# A nanobody against the GAF domain of a bovine phosphodiesterase

The starting design was a 116-residue nanobody modelled against the GAF domain of bovine cGMP-dependent 3',5'-cyclic phosphodiesterase. Nothing here was made or tested; all structures and binding effects were computed.

Target sequence: DVSVLLQEIITEARNLSNAEICSVFLLDQNELVAKVFDGGVVEDESYEIRIPADQGIAGHVATTGQILNIPDAYAHPLFYRGVDDSTGFRTRNILCFPIKNENQEVIGVAELVNKINGPWFSKFDEDLATAFSIYCGISI

Starting nanobody: EVQLVESGGGLVQPGRSLTLSCAASGFLVKNYITGWYRQAPGKQRELVAAIGGDKTNYADSVKGRFTISRDNAKNSIYLQMNSLRPEDTALYYCAAFFLNGGLEYWGQGTQVTVSS

Predicted structure:
């Protein structure tokens, strides 16, 4: 199951880079899709959560195909503050990276949020994210 | 499909305890901010508690009485509610939050009624 495999791979990337939270979206035309499934079901179109592919930090990365390392989320013009406002969490820093297929086309975007035991994501974290992106793209 | 299924609500006397459970499917709770919200009749929905990564956050009205927790193996979150008061009476919702663009997914809610 592609979506479950992606989430597990991104979870490993989170653990190795010491991020508090991670998320993954798949690109479907002009939308970023947080696909959800039960017990290994690959996809059910009725239950896809879709946002415009040009929206926010994830949308920027989907469009440019370039990794974005943000040391201070609140200073970035594309950062959406509403989730922090709703949950009481403080988003500090974000490492957002594209997932590309063998043809170097963006097929998804992953976000790592809040570097643990460090001020923000390092160049090493960027290199690790790039490696996981390649692995994810091949595995799909 | 995304499902957030709450359980454990009920009628309880003031001062007693309840544990609410929320079973999630379609995403891994460990990777997202999740939490409990409540809505009393005639009031706006309000945050009760949230958990993301290893961090938790609580509304002032429940600090010291309620505890949110997460069990990654069961892909579930819980709300332990101690020292319940009549003002805790509300429909309690489990929710998950996707940081990009503020996407939210909500359960159907479970009723908690605290009365003597």
């Amino acid at each position: 199951d592609v979506s479950v495999l992606l989430q597990e791979i991104i979870t490993e990337a989170r653990n190795l880079s010491n991020a508090e939270i991670c998320s993954v979206f798949l690109l479907d035309q002009n939308e970023l899709v947080a696909k959800v499934f039960d017990g290994g079901v690959v996809e059910d179109e009725s239950y896809e959560i879709r946002i415009p592919a040009d929206q926010g930090i994830a949308g920027h990365v989907a469009t440019t195909g370039q990794i974005l390392n943000i040391p201070d989320a609140y200073a970035h013009p594309l950062f959406y503050r509403g989730v922090d406002d709703s949950t009481g969490f403080r988003t500090r820093n974000i490492l957002c990276f594209p997932i590309k297929n063998e043809n170097q086309e963006v097929i998804g975007v992953a976000e790592l949020v809040n570097k643990i035991n460090g001020p923000w994501f390092s160049k090493f974290d960027e290199d690790l994210a790039t490696a996981f992106s390649i692995y994810c793209g091949i595995s799909i | 499909e995304v499902q957030l299924v709450e359980s454990g609500g009920g009628l309880v006397q003031p001062g007693r305890s309840l544990t609410l459970s929320c079973a999630a499917s379609g995403f891994l709770v460990k990777n997202y901010i999740t939490g409990w919200y409540r809505q009393a009749p005639g009031k706006q929905r309000e945050l009760v508690a949230a958990i993301g990564g290893d961090k938790t956050n609580y509304a002032d009205s429940v600090k010291g009485r309620f505890t949110i927790s997460r069990d990654n193996a069961k892909n579930s979150i819980y709300l332990q509610m101690n020292s319940l008061r009549p003002e805790d009476t509300a429909l309690y919702y489990c929710a998950a939050f996707f940081l990009n663009g503020g996407l939210e997914y909500w359960g159907q809610g479970t009723q908690v009624t605290v009365s003597s």

Numbering runs sequentially along each chain, without an antibody scheme. CDR1 lay against target Gln7, Thr11 and Cys22. Binder Ile33, Leu47 and Ala50 gathered around target Thr87, while CDR3 reached a hydrophobic surface including target Phe25, Ile49 and Ile51. Each design edited the best nanobody so far, called the parent.

## Tyrosine in place of Phe27, tryptophan in place of Tyr32, methionine in place of Leu103

These edits were predicted to be tolerated, without gain, and were not kept. The ring at 32 moved from target Ser23 to Ile49, which Met103 released, while position 27 stayed peripheral. The new packing may have offset lost contacts with target Thr11.

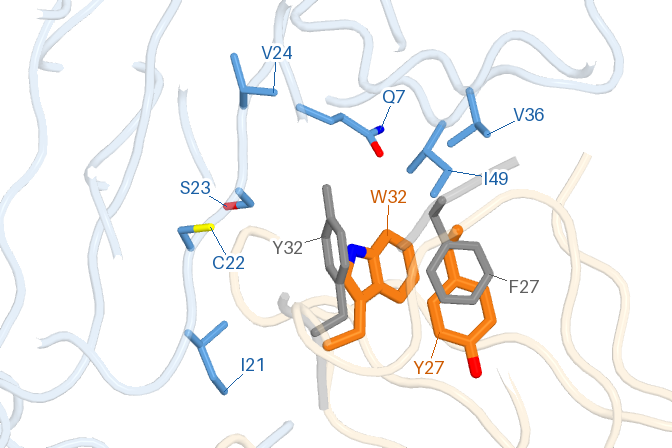
Tryptophan at 32 and tyrosine at 27 near target Ser23, Val36 and Ile49, with old side chains gray, new ones orange and target residues blue. Each close-up shows one of several predicted models, with close polar atoms joined by dashes; the discussion ignores those that don't recur across predictions.

## Serine in place of Gly53, isoleucine in place of Leu99

The predicted effect was negative. Leu99 had rested against target Val83 and Val113, where isoleucine, branching nearer the backbone, may fit poorly. Gly53 had only grazed the target, but without a reliable pose neither edit could be singled out.

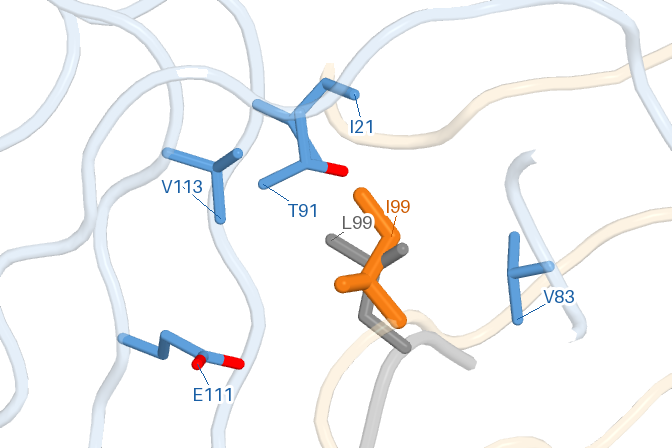
Isoleucine in place of Leu99, near target Val83 and Val113.

## Threonine in place of Ile33, histidine in place of Phe98

By the model, this design was far less likely to bind, and its placement was uncertain. Ile33 had touched target Ile21, Thr87 and Phe89, and Phe98 target Ala34 and Ile49. More polar side chains probably suited these largely nonpolar patches poorly.

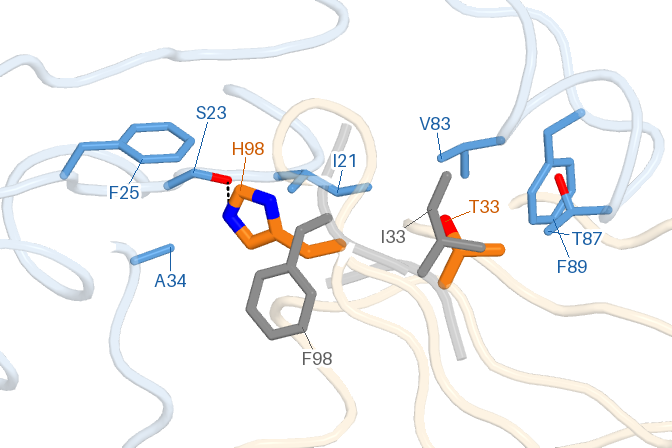
Threonine at 33 and histidine at 98, with target Ile21, Ala34 and Phe89.

## Glycine in place of Ile33, tryptophan in place of Phe97, lysine in place of Glu104

The combination was predicted to be severely damaging, and no dependable pose emerged. Glycine removed the side chain that had met target Phe89, while tryptophan may have crowded target Val83 and Thr87. The charge reversal fell at a marginal contact with target Ser86.

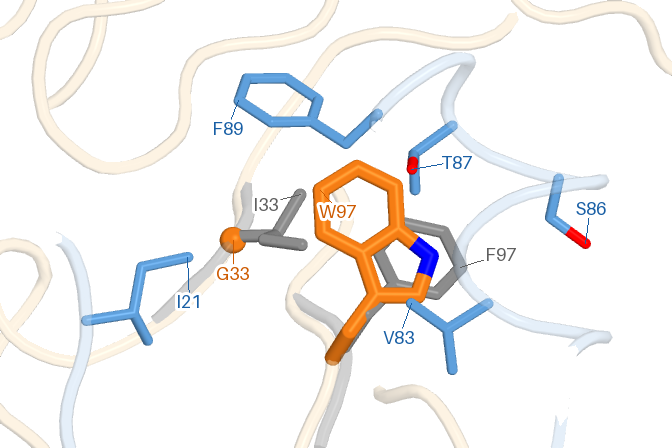
Tryptophan at 97 and glycine at 33, overlaid on the parent's pose beside target Val83, Thr87 and Phe89.

## Aspartate in place of Asn57, tyrosine in place of Glu104

The predicted effect was strongly negative. Asn57 had hydrogen-bonded to the backbone of target Thr87, whereas Glu104 had made little contact. Aspartate lacks asparagine's donor group and may have broken that bond, though the complex was too uncertain to tell.

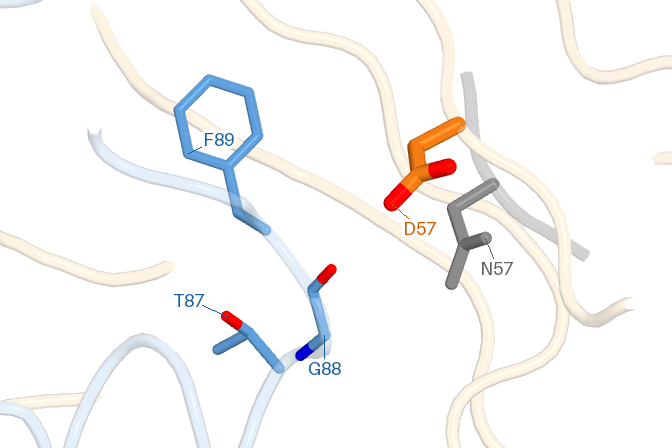
Aspartate in place of Asn57, beside target Thr87 and Gly88.

## Tryptophan in place of Ile33, histidine in place of Asn100, threonine in place of Glu104

Binding became much less likely, by the model, which could not settle the nanobody's position. Asn100 had hydrogen-bonded to the target backbone at Gln55 and Ala58. Histidine may have missed that geometry, and tryptophan may have overfilled the space beside target Ile21.

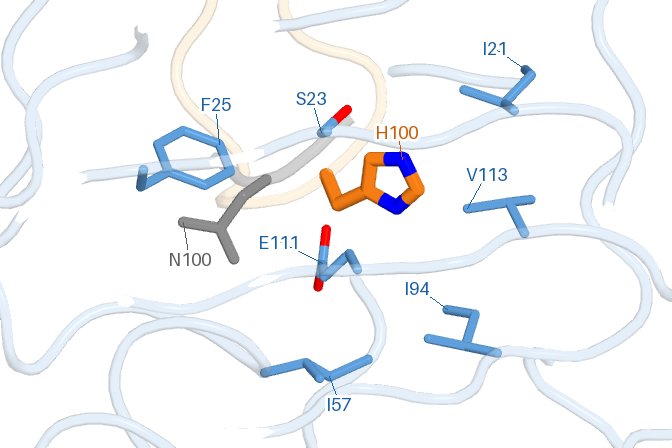
Histidine in place of Asn100, near target Phe25 and Glu111.

## Glutamate in place of Ile33, tryptophan in place of Phe98, isoleucine in place of Leu103

These edits were predicted to be highly damaging. No trustworthy structure resulted, but burying a charge against target Ile21 and Phe89 would plausibly be costly. The other edits reshaped two side chains that had shared target Ile49.

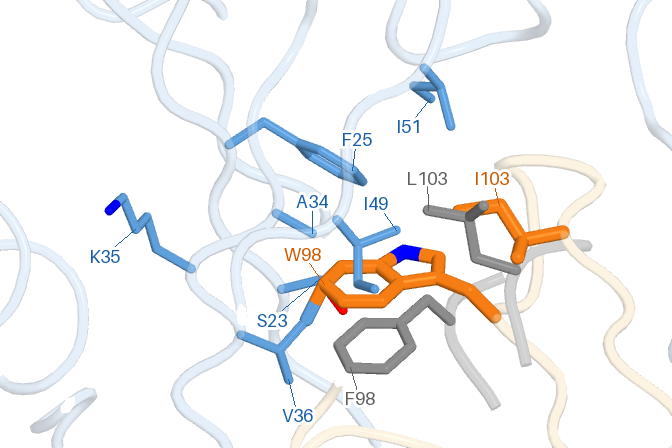
Tryptophan at 98 and isoleucine at 103, with target Ala34, Ile49 and Ile51.

## Asparagine in place of Leu28, methionine in place of Ile33, glutamine in place of Asn57

A large negative effect was predicted, with the pose unresolved. Leu28 had leaned on target Gln7, and the other two residues on the target's Thr87 region. Longer, more flexible side chains at 33 and 57 may have disturbed a close fit despite their similar chemistry.

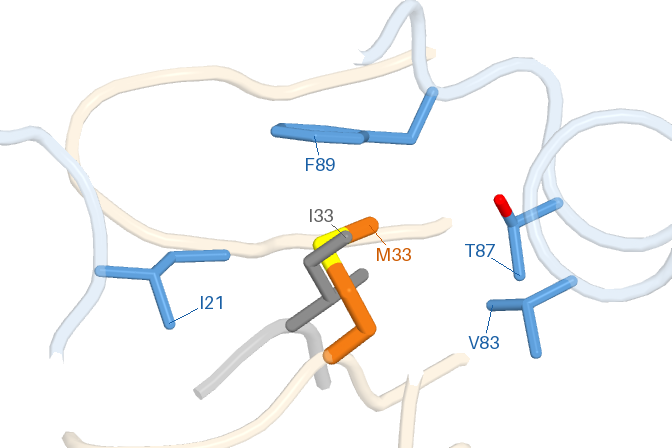
Methionine in place of Ile33, near target Ile21, Thr87 and Phe89.

## Proline in place of Gly52, leucine in place of Phe97

The model made this design far less likely to bind and gave it no credible placement. Leucine may have covered target Val83 and Thr87 less fully than the ring had. Proline could also have distorted CDR2 near target Phe89.

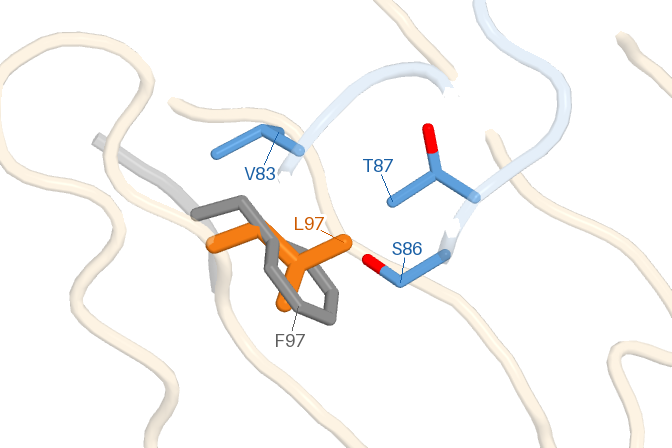
Leucine in place of Phe97, beside target Val83, Ser86 and Thr87.

## Tyrosine in place of Lys55, valine in place of Leu103

The pair was predicted to be damaging. Tyrosine could not retain lysine's salt bridge to target Glu20, and valine offered less reach toward target Ile49 and Ile51. Either might have mattered; the modelled arrangement was unreliable.

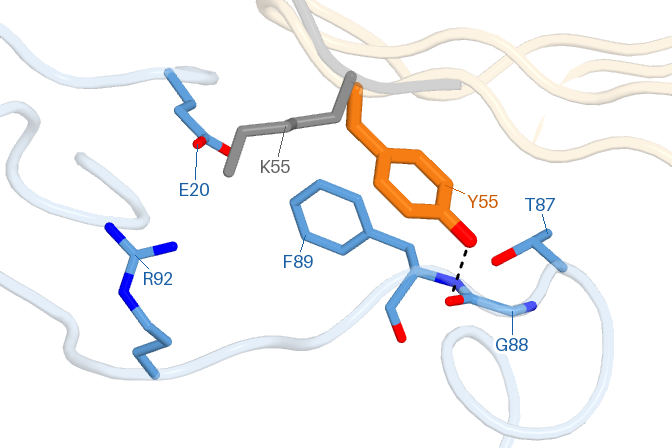
Tyrosine in place of Lys55, near target Glu20, Phe89 and Arg92.

## Tyrosine in place of Asn31, leucine in place of Ile51, glutamate in place of Gly52

The predicted effect was positive, and this design became the parent. The nanobody shifted: where Asn31 had bonded to target Thr11 and Cys22, Tyr31 lay against target Phe37 and Val42 and hydrogen-bonded to the Val41 backbone. Binder Leu28 moved from target Gln7 to Tyr47. Glu52 gained packing against target Phe89, which position 51 still only brushed. The aromatic ring may have given CDR1 a better anchor, though its contribution was not isolated.

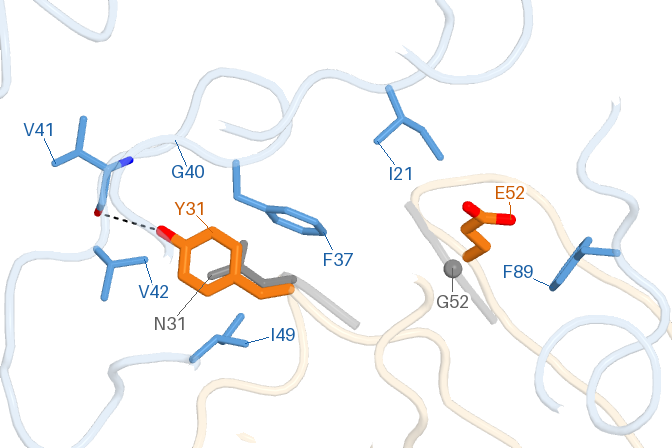
Tyrosine at 31 and glutamate at 52 near target Phe37, Val42 and Phe89, with the old binder overlaid on the new pose.

## Glutamate in place of Tyr31, phenylalanine in place of Leu103

This design was much less likely to bind, by the model. The pose moved again, and Glu31 paired with target Arg14, abandoning target Phe37 and Val42. Phe103 added target Pro52, but binder Leu28 lost target Tyr47 and binder Glu52 approached the like-charged target Glu20. The salt bridge apparently could not repay those costs.

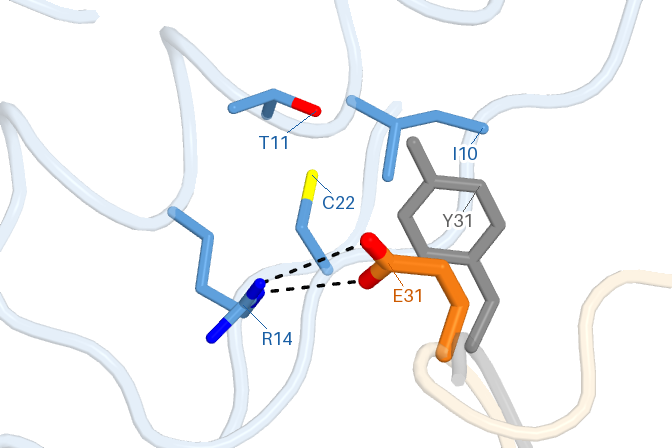
Glutamate in place of Tyr31 near target Ile10 and Arg14, with the old binder overlaid on the new pose.

## Arginine in place of Lys55, tryptophan in place of Gly101

Together these were predicted to be advantageous, and both were carried forward. Arg55 preserved the salt bridge to target Glu20 and the contact with target Phe89. Trp101 exchanged a backbone hydrogen bond to target Gln55 for packing against target Phe25, Ile51 and Ala58, while binder Asn100 lost target Phe25 and Glu111. Added hydrophobic burial may have helped, but so may the arginine.

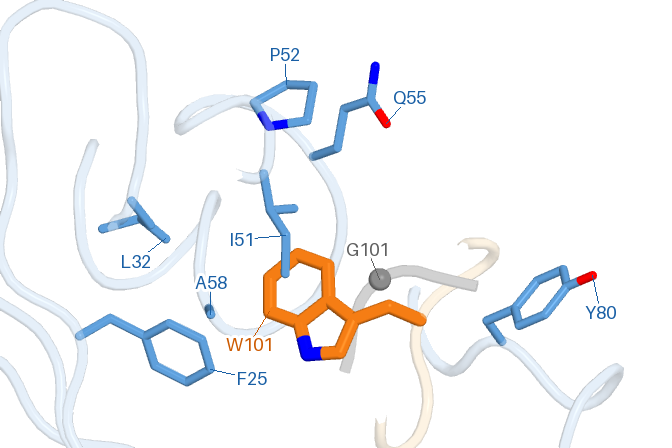
Tryptophan in place of Gly101, with target Phe25, Ile51 and Ala58.

## Leucine in place of Glu52, glycine in place of Trp101

By the model, this design was more likely to bind, and it became the parent. Glycine gave up the tryptophan's packing, so that ring was dispensable here. Leu52 met target Phe89 as glutamate had, probably a better match for a nonpolar ring. Binder Arg55 switched from target Glu20 to Asp38, and binder Tyr31 from target Phe37 to Ile49.

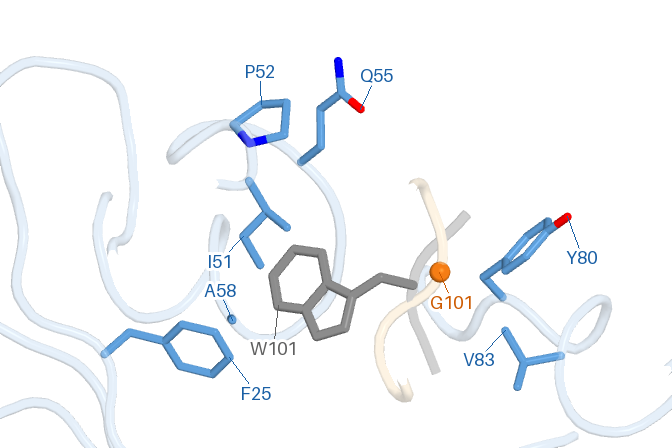
Glycine in place of Trp101, near target Ile51, Tyr80 and Val83.

## Arginine in place of Leu28, isoleucine in place of Leu51

The predicted effect was negative. Arg28 still lay against target Tyr47, and position 51 still skimmed target Phe89, so the contacts did not explain the decline.

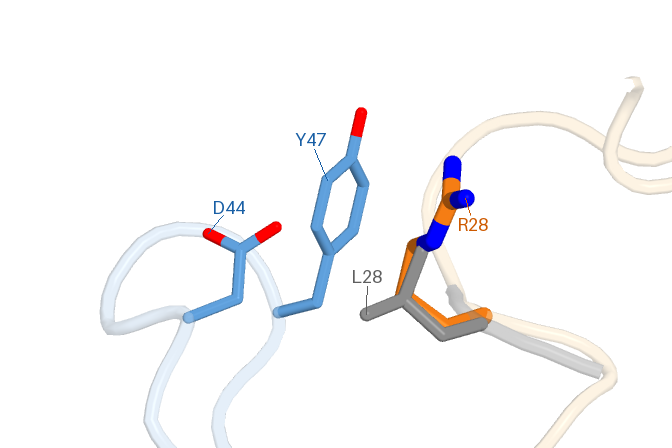
Arginine in place of Leu28, beside target Asp44 and Tyr47.

## Histidine in place of Leu99, glycine in place of Asn100, valine in place of Leu103

The model predicted these edits to be very damaging. His99 kept target Ile21 and hydrogen-bonded to target Ser23 but lost target Phe37. Gly100 forfeited the hydrogen bond to target Glu111, while position 103 remained marginal. With binder Phe98 also leaving target Ile51, a looser CDR3 seemed the likeliest cause.

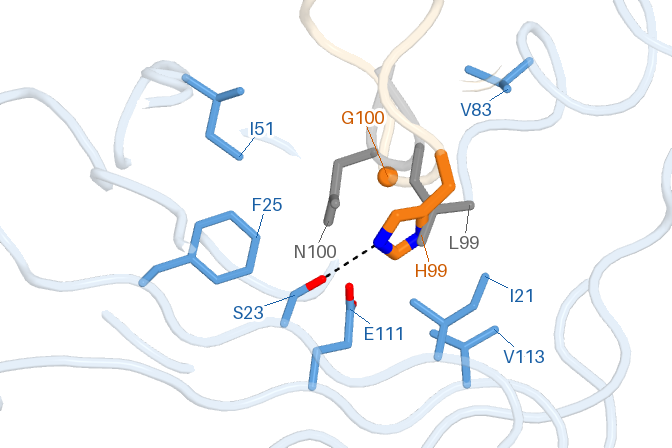
Histidine at 99 and glycine at 100, with target Ile21, Ser23 and Glu111.

## Phenylalanine in place of Tyr31, arginine in place of Leu99

The predicted effect was about neutral, and the parent stayed. Phe31 lost the hydrogen bonds to the target backbone at Val41 and Glu43 but nestled against target Phe37, Gly40 and Val42. Arg99 met target Phe37 and Val113, perhaps through its aliphatic stem. Retained packing may have compensated for the missing bonds.

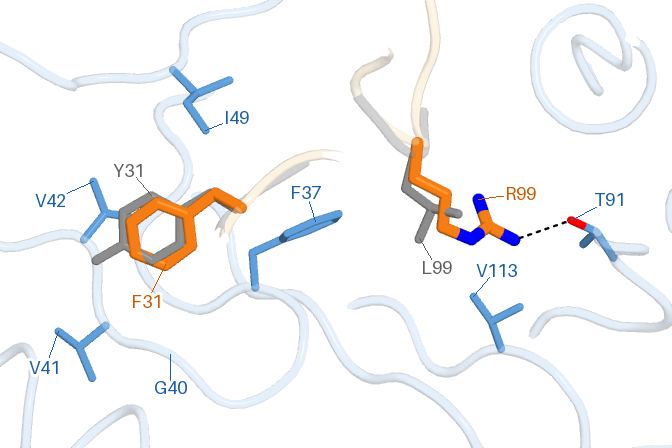
Phenylalanine at 31 and arginine at 99, with target Phe37, Val42 and Val113.

## Serine in place of Leu28, lysine in place of Arg55

This pair was predicted to be strongly damaging. Ser28 made no lasting contact where leucine had covered target Tyr47. Lys55 bridged to target Glu20 instead of Asp38, and binder Tyr31 slid from target Ile49 to Phe37. Lost packing at 28 was a plausible cause, though not separable from the lysine's effect.

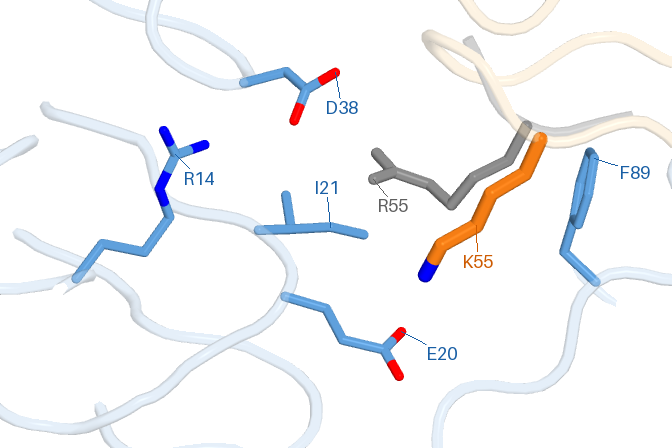
Lysine in place of Arg55, near target Glu20, Asp38 and Phe89.

## The resulting design and what the target wants

The best design overall came from leucine in place of Glu52 with glycine restored at 101. It differed from the start by Tyr31, Leu51, Leu52 and Arg55, and was far more likely to bind, by the model, with a confidently predicted interface.

Final nanobody: EVQLVESGGGLVQPGRSLTLSCAASGFLVKYYITGWYRQAPGKQRELVAALLGDRTNYADSVKGRFTISRDNAKNSIYLQMNSLRPEDTALYYCAAFFLNGGLEYWGQGTQVTVSS

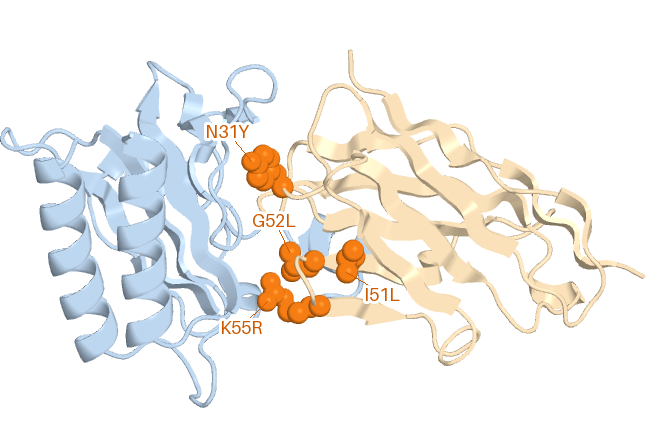
The final complex, with the target pale blue, the binder pale orange and side chains differing from the start as orange spheres.

The predictions favored hydrophobic coverage of three target patches. Around target Ser86 to Phe89, they favored binder Ile33, Leu47, Ala50, Leu52 and Phe97, with binder Tyr37 and Asn57 hydrogen-bonding to the target backbone. Near target Val42, Tyr47 and Ile49, they favored Leu28 and aromatic rings at binder positions 31 and 32. In CDR3, Phe98 spanned target Phe25, Phe37, Ile49 and Ile51, while binder Asn100 bonded to target Glu111. Beyond these patches, binder Arg55 supplied a positive partner for target Asp38. Position 99 accepted leucine or, alongside Phe31, arginine, and position 101 needed no side chain.

The predictions disfavored designs that replaced binder Ile33, Asn57, Phe97, Phe98 or Asn100, put a polar residue at 28, or placed an acid at 31. Because every design combined edits, these preferences were inferred from combinations rather than established one position at a time.